Biochemist: The target is a 3-dehydroquinate synthase N-terminal domain-containing protein from Verrucomicrobiales: MIERPIHLELAHRIEFTRNLFSSENSVLADVIAKSDGDFPHRVIAYVDGGVVGGNQNLLRDISSWFSGRDGELELVESPIVLPGGEPCKNDWSLVPEIWRSISENSIDRHSFVMAIGGGAFLDLVGFAASTAHRGVRMIRIPTTSLSQGDGGVGVKNGVNFFGKKNFVYAGGINSGTFLT

The starting design is a 70-residue minibinder: GFKYDLDVEEIVVYQDEDGEYVVRIYLPYSYIEINPDTDDLEEAKRLVIEFFRKLGLDDLIDRFLEAVNQ

This is the structural model for those sequences.
């Protein structure tokens, strides 16, 4: 269970909720259900390794939450844990890794990429999601107050390369959706 | 490594107000913007080419170099 306030933004909205993956919380499911596409809505989830370290039940809670909504939502595989924090923006292999898992699970423009983590992690996953196929819709679940900054529709997803902050951005109409 | 084929519509190269190079890669519904943070064309080319190679996007290198020469 995530113990701190989080915000949600889907389809140009920001939502505030607590205990996002408790069995009685339907906020995420309600937001996804408003989207186009046939049931079940398919989701691939990426989780910041630092967040897992601080909440050892998180991966189980996510999987259980989705299991309780079988038929409406499909978590396409167990949540994928990737390294987080600012160093993750310098690890070149992470973007191709995310692209590979998106491709292998047939994640497309009717599906969702969900990311849980700090701002650097969210930007990394956002870069990959916004550039995959024709752009995959993203659910951003920020876990720090800094990652909840001026979040809005069309937020740029900057990634650092060569030690240069925000060497590359990805943007567009499908670049991400924040959750609070 | 895995190679991902981006559906690239256009690559544009330009210089910003400070003379620093910017590369825009347009996709059907999104874009990638690369900021090598330099006004040196050869350094910008080297950084962008290495970026492509590290992401398995080597097939964009020739299109990028064509855009540089326009």
């Amino acid at each position: 269970m995530i113990e701190r306030p989080i915000h949600l933004e889907l389809a140009h909205r920001i939502e505030f909720t607590r205990n996002l993956f408790s069995s009685e919380n339907s906020v995420l499911a309600d937001v996804i259900a408003k989207s186009d596409g046939d049931f079940p809505h398919r989701v691939i989830a990426y989780v910041d390794g630092g967040v897992v370290g601080g909440n050892q039940n998180l991966l189980r809670d996510i999987s259980s939450w989705f299991s309780g909504r079988d038929g409406e939502l499909e978590l396409v595989e167990s949540p994928i844990v990737l390294p987080g924090g600012e160093p993750c923006k310098n690890d070149w292999s992470l973007v191709p890794e995310i692209w590979r898992s998106i491709s292998e699970n047939s994640i497309d423009r009717h599906s969702f990429v969900m990311a849980i983590g700090g701002g650097a992690f969210l930007d990394l996953v956002g870069f990959a999601a916004s550039t995959a196929h024709r752009g995959v819709r993203m659910i951003r679940i920020p876990t720090t107050s800094l990652s909840q900054g001026d979040g809005g529709v069309g937020v740029k997803n900057g990634v650092n390369f060569f030690g240069k902050k925000n060497f590359v951005y990805a943007g567009g109409i499908n670049s991400g959706t924040f959750l609070t | 490594g895995f190679k991902y084929d981006l559906d690239v519509e256009e690559i544009v190269v330009y210089q910003d107000e400070d003379g620093e190079y910017v590369v825009r890669i347009y996709l059907p519904y999104s874009y990638i913007e690369i900021n090598p943070d330099t006004d040196d064309l050869e350094e910008a080319k080297r950084l962008v080419i290495e970026f492509f190679r590290k992401l398995g996007l080597d097939d964009l290198i020739d299109r990028f170099l064509e855009a540089v020469n326009q």

What does the site look like?

Structural biologist: It spans target helices bearing Trp92, Trp99 and Thr131, loops bearing His133, Arg134, Phe161 and Phe162, and a strand from Phe167 to Gly172 that pairs with the binder's third strand. All structures and binding changes here are computed predictions, not observations. Residues numbered above 70 are the target's; the rest are the binder's unless I say otherwise.

Biochemist: Does the p.Glu50Gln variant bind less or more avidly than the parent, meaning the best design so far?

Structural biologist: About equally, by prediction. Glu50, in the first helix, rests against Phe162. The glutamine cannot be placed reliably, so contacts offer no explanation. The parent stays.

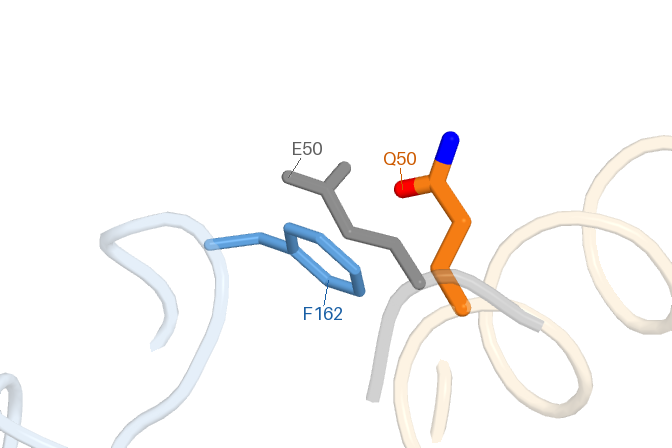
The p.Glu50Gln mutation beside Phe162, with the old side chain gray, the new one orange and target residues blue. Dashes in these pictures mark polar contacts in a single prediction; a bond that most other predictions lack is treated as absent in the text.

Biochemist: Is p.Ile32Met predicted to bind more strongly?

Structural biologist: No, it appears comparable and is not kept. On the third strand, methionine retains isoleucine's contacts with Phe127 and Thr131 and adds Val168, which Ile34 now touches too. The extra reach apparently buys little.

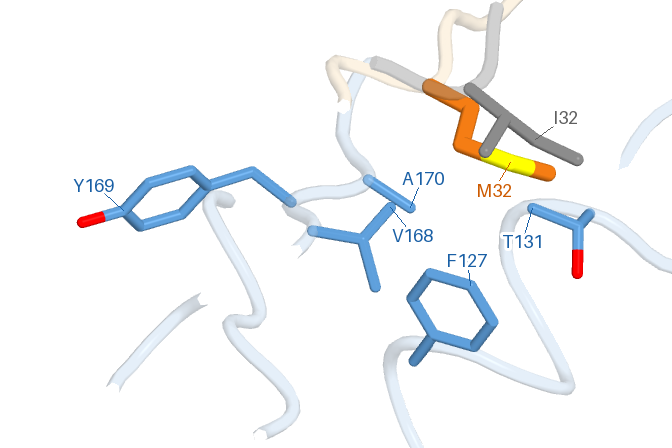
The p.Ile32Met mutation with Phe127, Thr131 and Val168.

Biochemist: Does p.Ile32Val outperform the parent?

Structural biologist: No, they are predicted to perform alike, so isoleucine stays. Valine's placement is uncertain, but this spot beside Phe127 and Thr131 seems to tolerate modest changes in hydrophobic size.

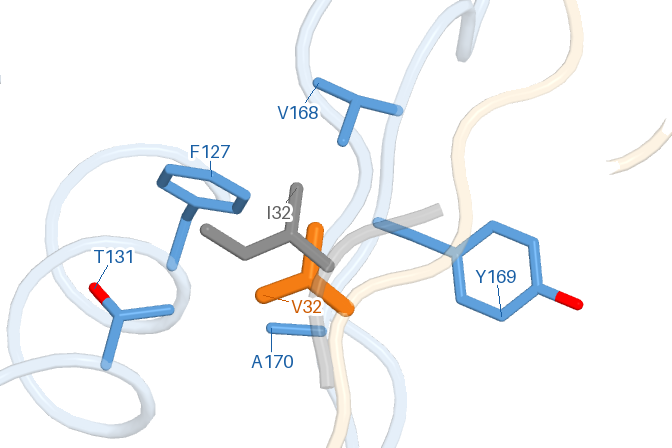
The p.Ile32Val mutation with Phe127, Thr131 and Val168.

Biochemist: Does p.Pro28Ala with p.Phe51Gln hurt or help?

Structural biologist: It hurts predicted binding. Loop residue Pro28 lies against Arg134, and Phe51, in the first helix, against Phe161, Phe167 and Val168. A polar amide probably suits that greasy patch poorly, but neither replacement is modelled reliably, and either could be responsible.

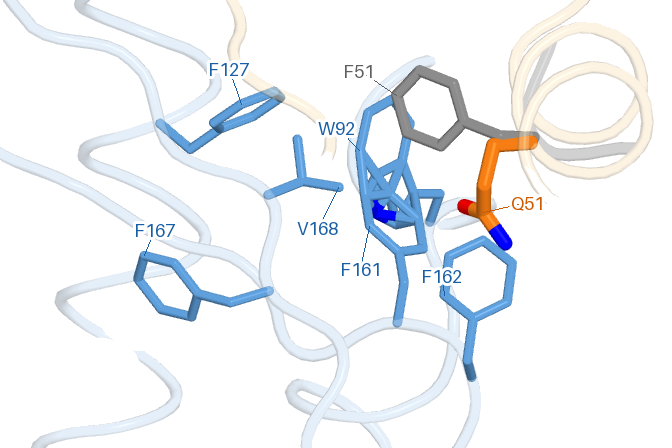
The p.Phe51Gln mutation with Phe161, Phe167 and Val168.

Biochemist: Tell me if combining p.Phe2Tyr, p.Tyr4Met and p.Leu6Met compromises binding.

Structural biologist: It doesn't; it greatly strengthens predicted binding, and this becomes the parent. All three sit in the N-terminal loop. Tyr2 keeps phenylalanine's contacts with Trp99 and Arg100, adds Pro96, and hydrogen-bonds to Ser103. Met4 gives up tyrosine's hydrogen bonds to His133 but lies against it, still touching Trp99 and Ala132. Met6, like leucine, meets Trp99 and Thr131.

Nearby, the backbones of Asp5 and Asp7 gain hydrogen bonds to His133, although Ile32 loses Phe127. Flexible methionines may let the loop settle closer, but no single mutation can take the credit.

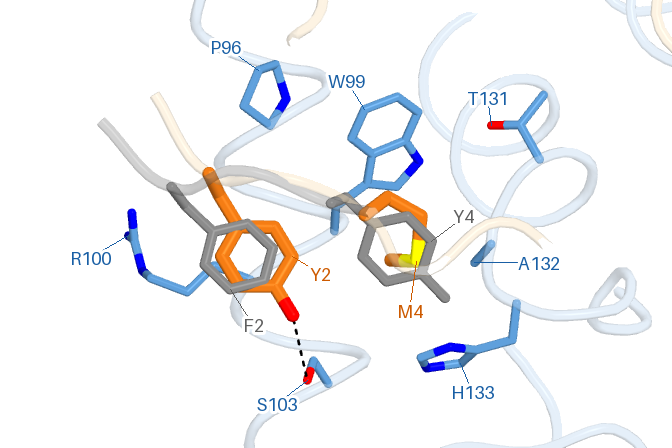
The p.Tyr4Met and p.Phe2Tyr mutations with Trp99, Ser103 and His133.

Biochemist: Is the binder worse after p.Tyr2Lys?

Structural biologist: Yes, it is predicted to bind far worse. Lysine finds no lasting contact, whereas tyrosine touches Pro96, Trp99, Arg100 and Ser103. Losing the ring and its hydrogen bond probably matters, and a positive charge may be unwelcome near Arg100.

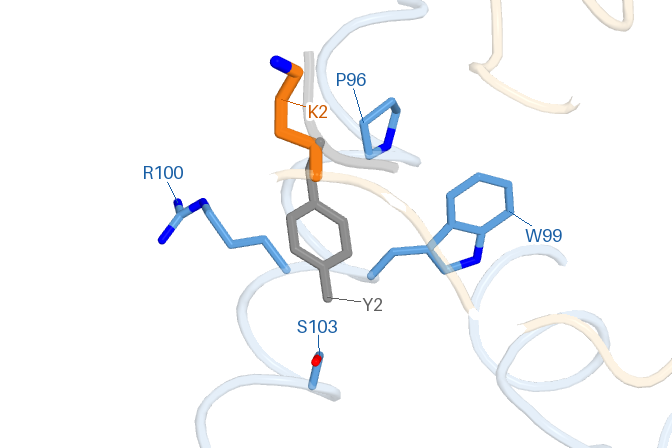
The p.Tyr2Lys mutation with Pro96, Trp99, Arg100 and Ser103.

Biochemist: Does p.Tyr2His with p.Glu50Gln bind less or more avidly?

Structural biologist: Much less avidly, in the prediction. Histidine keeps Trp99 and Arg100 but misses Pro96 and Ser103, and Asp5 loses its bond to His133. Gln50 still touches Phe162 and is neutral in the starting design, so suspicion falls on the smaller ring at position 2.

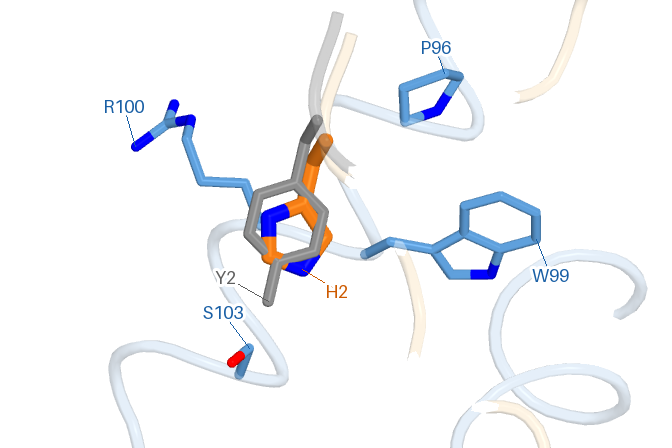
The p.Tyr2His mutation with Pro96, Trp99, Arg100 and Ser103.

Biochemist: Is p.Leu55Phe predicted to bind more strongly?

Structural biologist: No, it appears to bind more weakly. In this parent, Leu55 on the first helix touches Trp92 and Trp99. Phenylalanine keeps Trp92 but trades Trp99 for Phe161, suggesting that a flat ring fits here less well than a branched aliphatic chain.

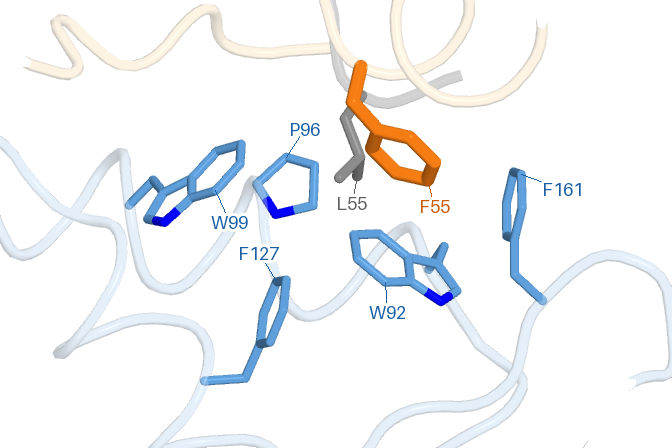
The p.Leu55Phe mutation with Trp92, Trp99 and Phe161.

Biochemist: Does p.Asn35Arg with p.Lys54Met outperform the parent?

Structural biologist: Yes, it is predicted to, and both mutations carry forward. Arg35, on the third strand, preserves asparagine's backbone bond to Phe167. On the first helix, Lys54 touches only Phe161, while methionine also reaches Trp92 and Phe162. An uncharged chain plausibly suits that aromatic cluster, though arginine's share cannot be separated.

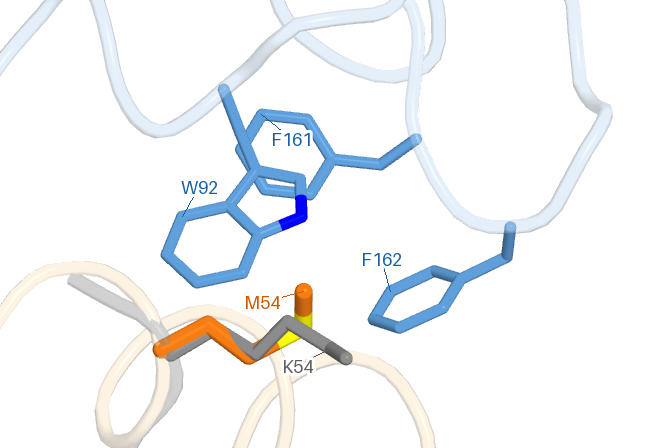
The p.Lys54Met mutation with Trp92, Phe161 and Phe162.

Biochemist: Say whether p.Leu27Arg with p.Tyr29Phe hurts or helps.

Structural biologist: It hurts computed binding badly. Leu27, on the second strand, touches Thr131 and Arg134; arginine keeps Thr131 and hydrogen-bonds to the backbone of Ser130, Thr131 and His133. In the adjoining loop, Phe29 still meets Arg134 but loses tyrosine's backbone bond to it, along with Arg109 and Ile173. Asp5 and Asp7 also release His133, so the new bonds may come at the expense of existing ones.

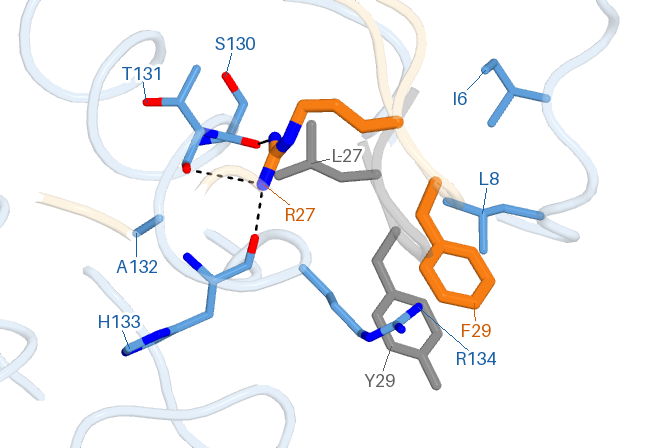
The p.Tyr29Phe and p.Leu27Arg mutations with Ser130, Thr131, His133 and Arg134.

Biochemist: Do p.Leu27Asn, p.Tyr29Gln and p.Ser30Thr together compromise binding?

Structural biologist: Yes, predicted binding is severely compromised. Asn27 only grazes Arg134, and Gln29 merely brushes tyrosine's former partners. On the third strand, Thr30 bonds to the backbone of Gly171 instead of Ser130, while Tyr2 loses its bond to Ser103. The polar amides probably leave this surface poorly covered.

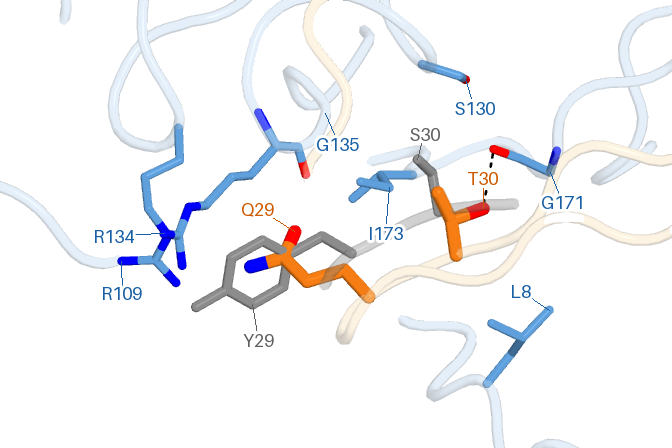
The p.Tyr29Gln and p.Ser30Thr mutations with Ser130, Arg134 and Gly171.

Biochemist: Is the binder worse after p.Ser30His, p.Arg35Val and p.Leu55Tyr?

Structural biologist: Yes, far worse by prediction. In the parent, Ser30 bonds to Ser130, Arg35 pairs with Phe167, and Leu55 nestles among Val95, Pro96, Trp99 and Phe161. None of the replacements has a dependable position, so crowding by the new rings is only a guess.

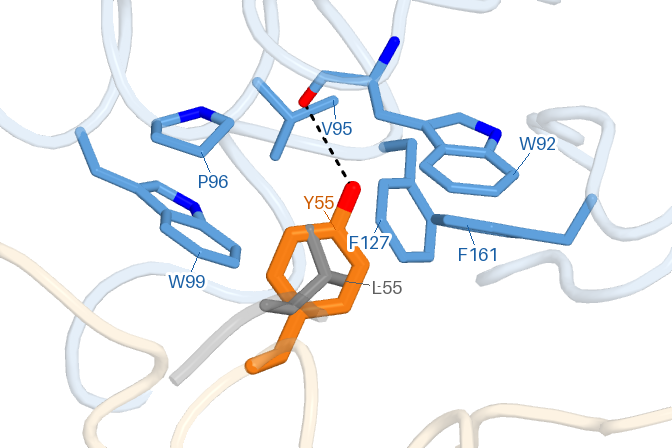
The p.Leu55Tyr mutation with Val95, Pro96, Trp99 and Phe161.

Biochemist: With p.Asp16Tyr, p.Glu50Tyr and p.Leu55Tyr, is binding less or more avid?

Structural biologist: Much less avid, as modelled. Position 16, on the first strand, makes no stable contact either way. Tyr50 adds Phe161 to Phe162, but Tyr55 loses Phe161, and Phe51 and Met54 both lose Phe162. Arg35 also approaches the like-charged Lys156. The added bulk seems to disturb the helix's fit.

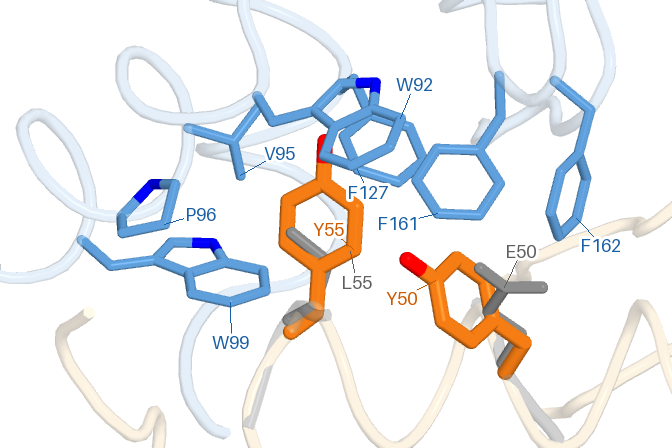
The p.Leu55Tyr and p.Glu50Tyr mutations with Trp99, Phe161 and Phe162.

Biochemist: Is p.Tyr29Gln with p.Ile32Trp predicted to bind more strongly?

Structural biologist: No, it appears weaker. Gln29 keeps Ile173 and the backbone bond to Arg134, and adds a bond to Gly135, but no longer lies against Arg109 or Arg134. Trp32 extends beyond Thr131 to Phe127, Val168 and Ala170. Either losing tyrosine's ring outweighs those gains, or tryptophan may itself be too bulky.

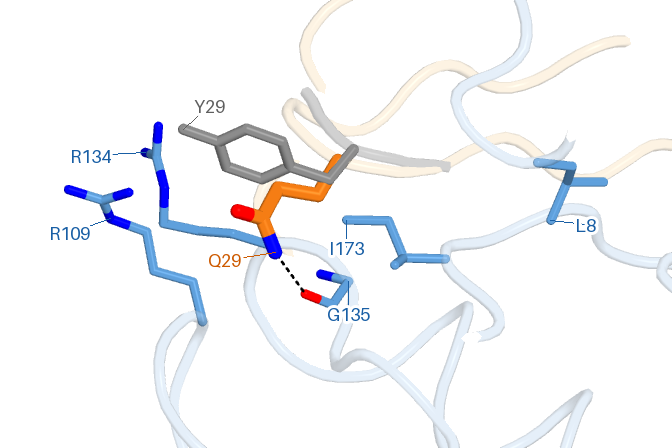
The p.Tyr29Gln mutation with Arg109, Arg134, Gly135 and Ile173.

Biochemist: Does p.Tyr29Trp with p.Leu55Met outperform the parent?

Structural biologist: No, it is predicted to underperform. Trp29 retains tyrosine's partners and backbone bond, and Met55 simply exchanges Pro96 for Trp92. Such similar contacts do not explain the decline.

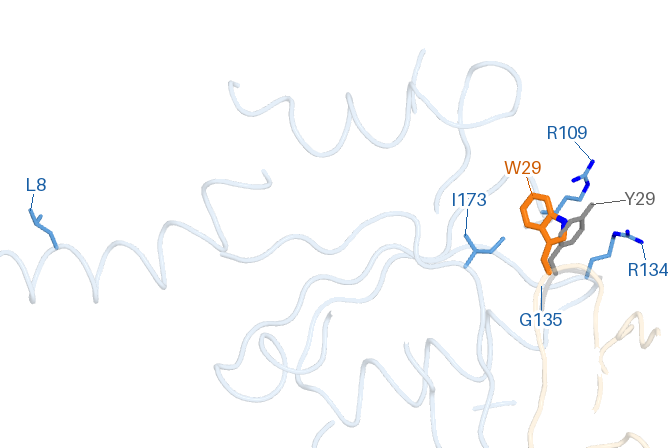
The p.Tyr29Trp mutation with Arg109, Arg134 and Ile173.

Biochemist: Does p.Leu27Tyr with p.Tyr29Gln hurt or help?

Structural biologist: It hurts predicted binding greatly. Neither new side chain can be located with confidence. Both parent residues lean on Arg134, so disrupted packing there is plausible but uncertain.

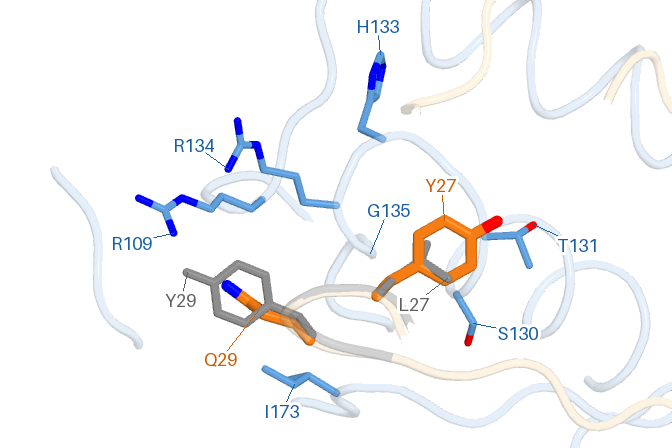
The p.Tyr29Gln and p.Leu27Tyr mutations with Arg109, Thr131 and Arg134.

Biochemist: Tell me if p.Tyr31Trp compromises binding.

Structural biologist: It doesn't; it strengthens predicted binding and gives a new parent. This third-strand position keeps its backbone bond to Gly171, while the ring leaves the target's Leu8 for Lys156, Tyr169 and Ala170. The broader indole probably covers the target strand better, even though Tyr14 and Tyr26 lose touch with the target's Met1 and Ile6, respectively.

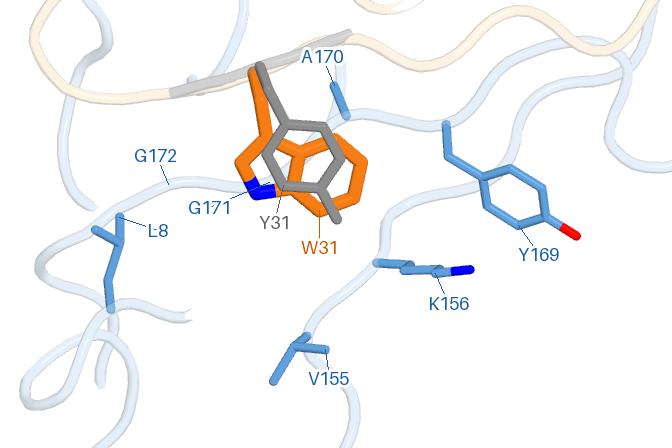
The p.Tyr31Trp mutation with Lys156, Tyr169, Ala170 and Gly171.

Biochemist: Is the binder worse after p.Glu9Asp and p.Trp31Asn?

Structural biologist: Yes, it is predicted to bind worse. On the first strand, the shorter Asp9 loses glutamate's salt bridge to the target's Arg4. Asn31 keeps the strand pairing, and it and Ser30 gain bonds to Gly171, but the indole's packing disappears. Either loss could account for the result.

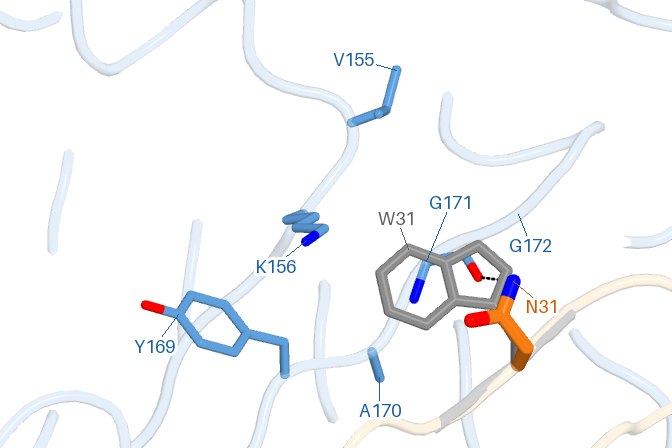
The p.Trp31Asn mutation with Lys156, Tyr169 and Gly171.

Biochemist: Which design comes out best overall?

Structural biologist: The one carrying p.Phe2Tyr, p.Tyr4Met, p.Leu6Met, p.Tyr31Trp, p.Asn35Arg and p.Lys54Met, predicted to bind far better than the start: GYKMDMDVEEIVVYQDEDGEYVVRIYLPYSWIEIRPDTDDLEEAKRLVIEFFRMLGLDDLIDRFLEAVNQ

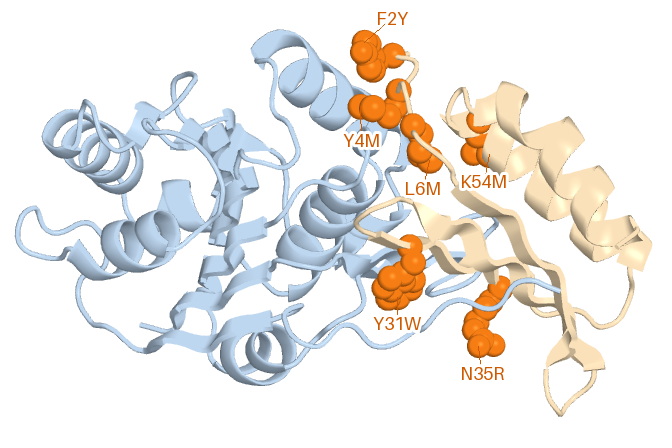
The final complex, with the target pale blue, the binder pale orange and side chains that differ from the start as orange spheres.

Biochemist: What does this target want from a binder?

Structural biologist: The predictions favor a paired strand flanked by well-fitted hydrophobic side chains. Binder positions 31, 33 and 35 supply backbone bonds to Gly171, Tyr169 and Phe167. The clearest side-chain preferences are tryptophan at 31, tyrosine at 2 to span Trp99 and Ser103, and leucine over phenylalanine at 55.

With less certainty, because the mutations come in groups, they favor methionines at 4 and 6 beside Trp99, Phe51 and Met54 against Phe161 and Phe162, Leu27 and Tyr29 around Arg134, and Glu9 opposite the target's Arg4. In the starting design, position 32 tolerates valine or methionine, and 50 tolerates glutamine.

They argue against lysine or histidine at 2, rings at 55, and polar amides replacing the packing residues at 27, 29, 31 or 51. Extra hydrogen bonds do not appear to repay lost packing on this surface.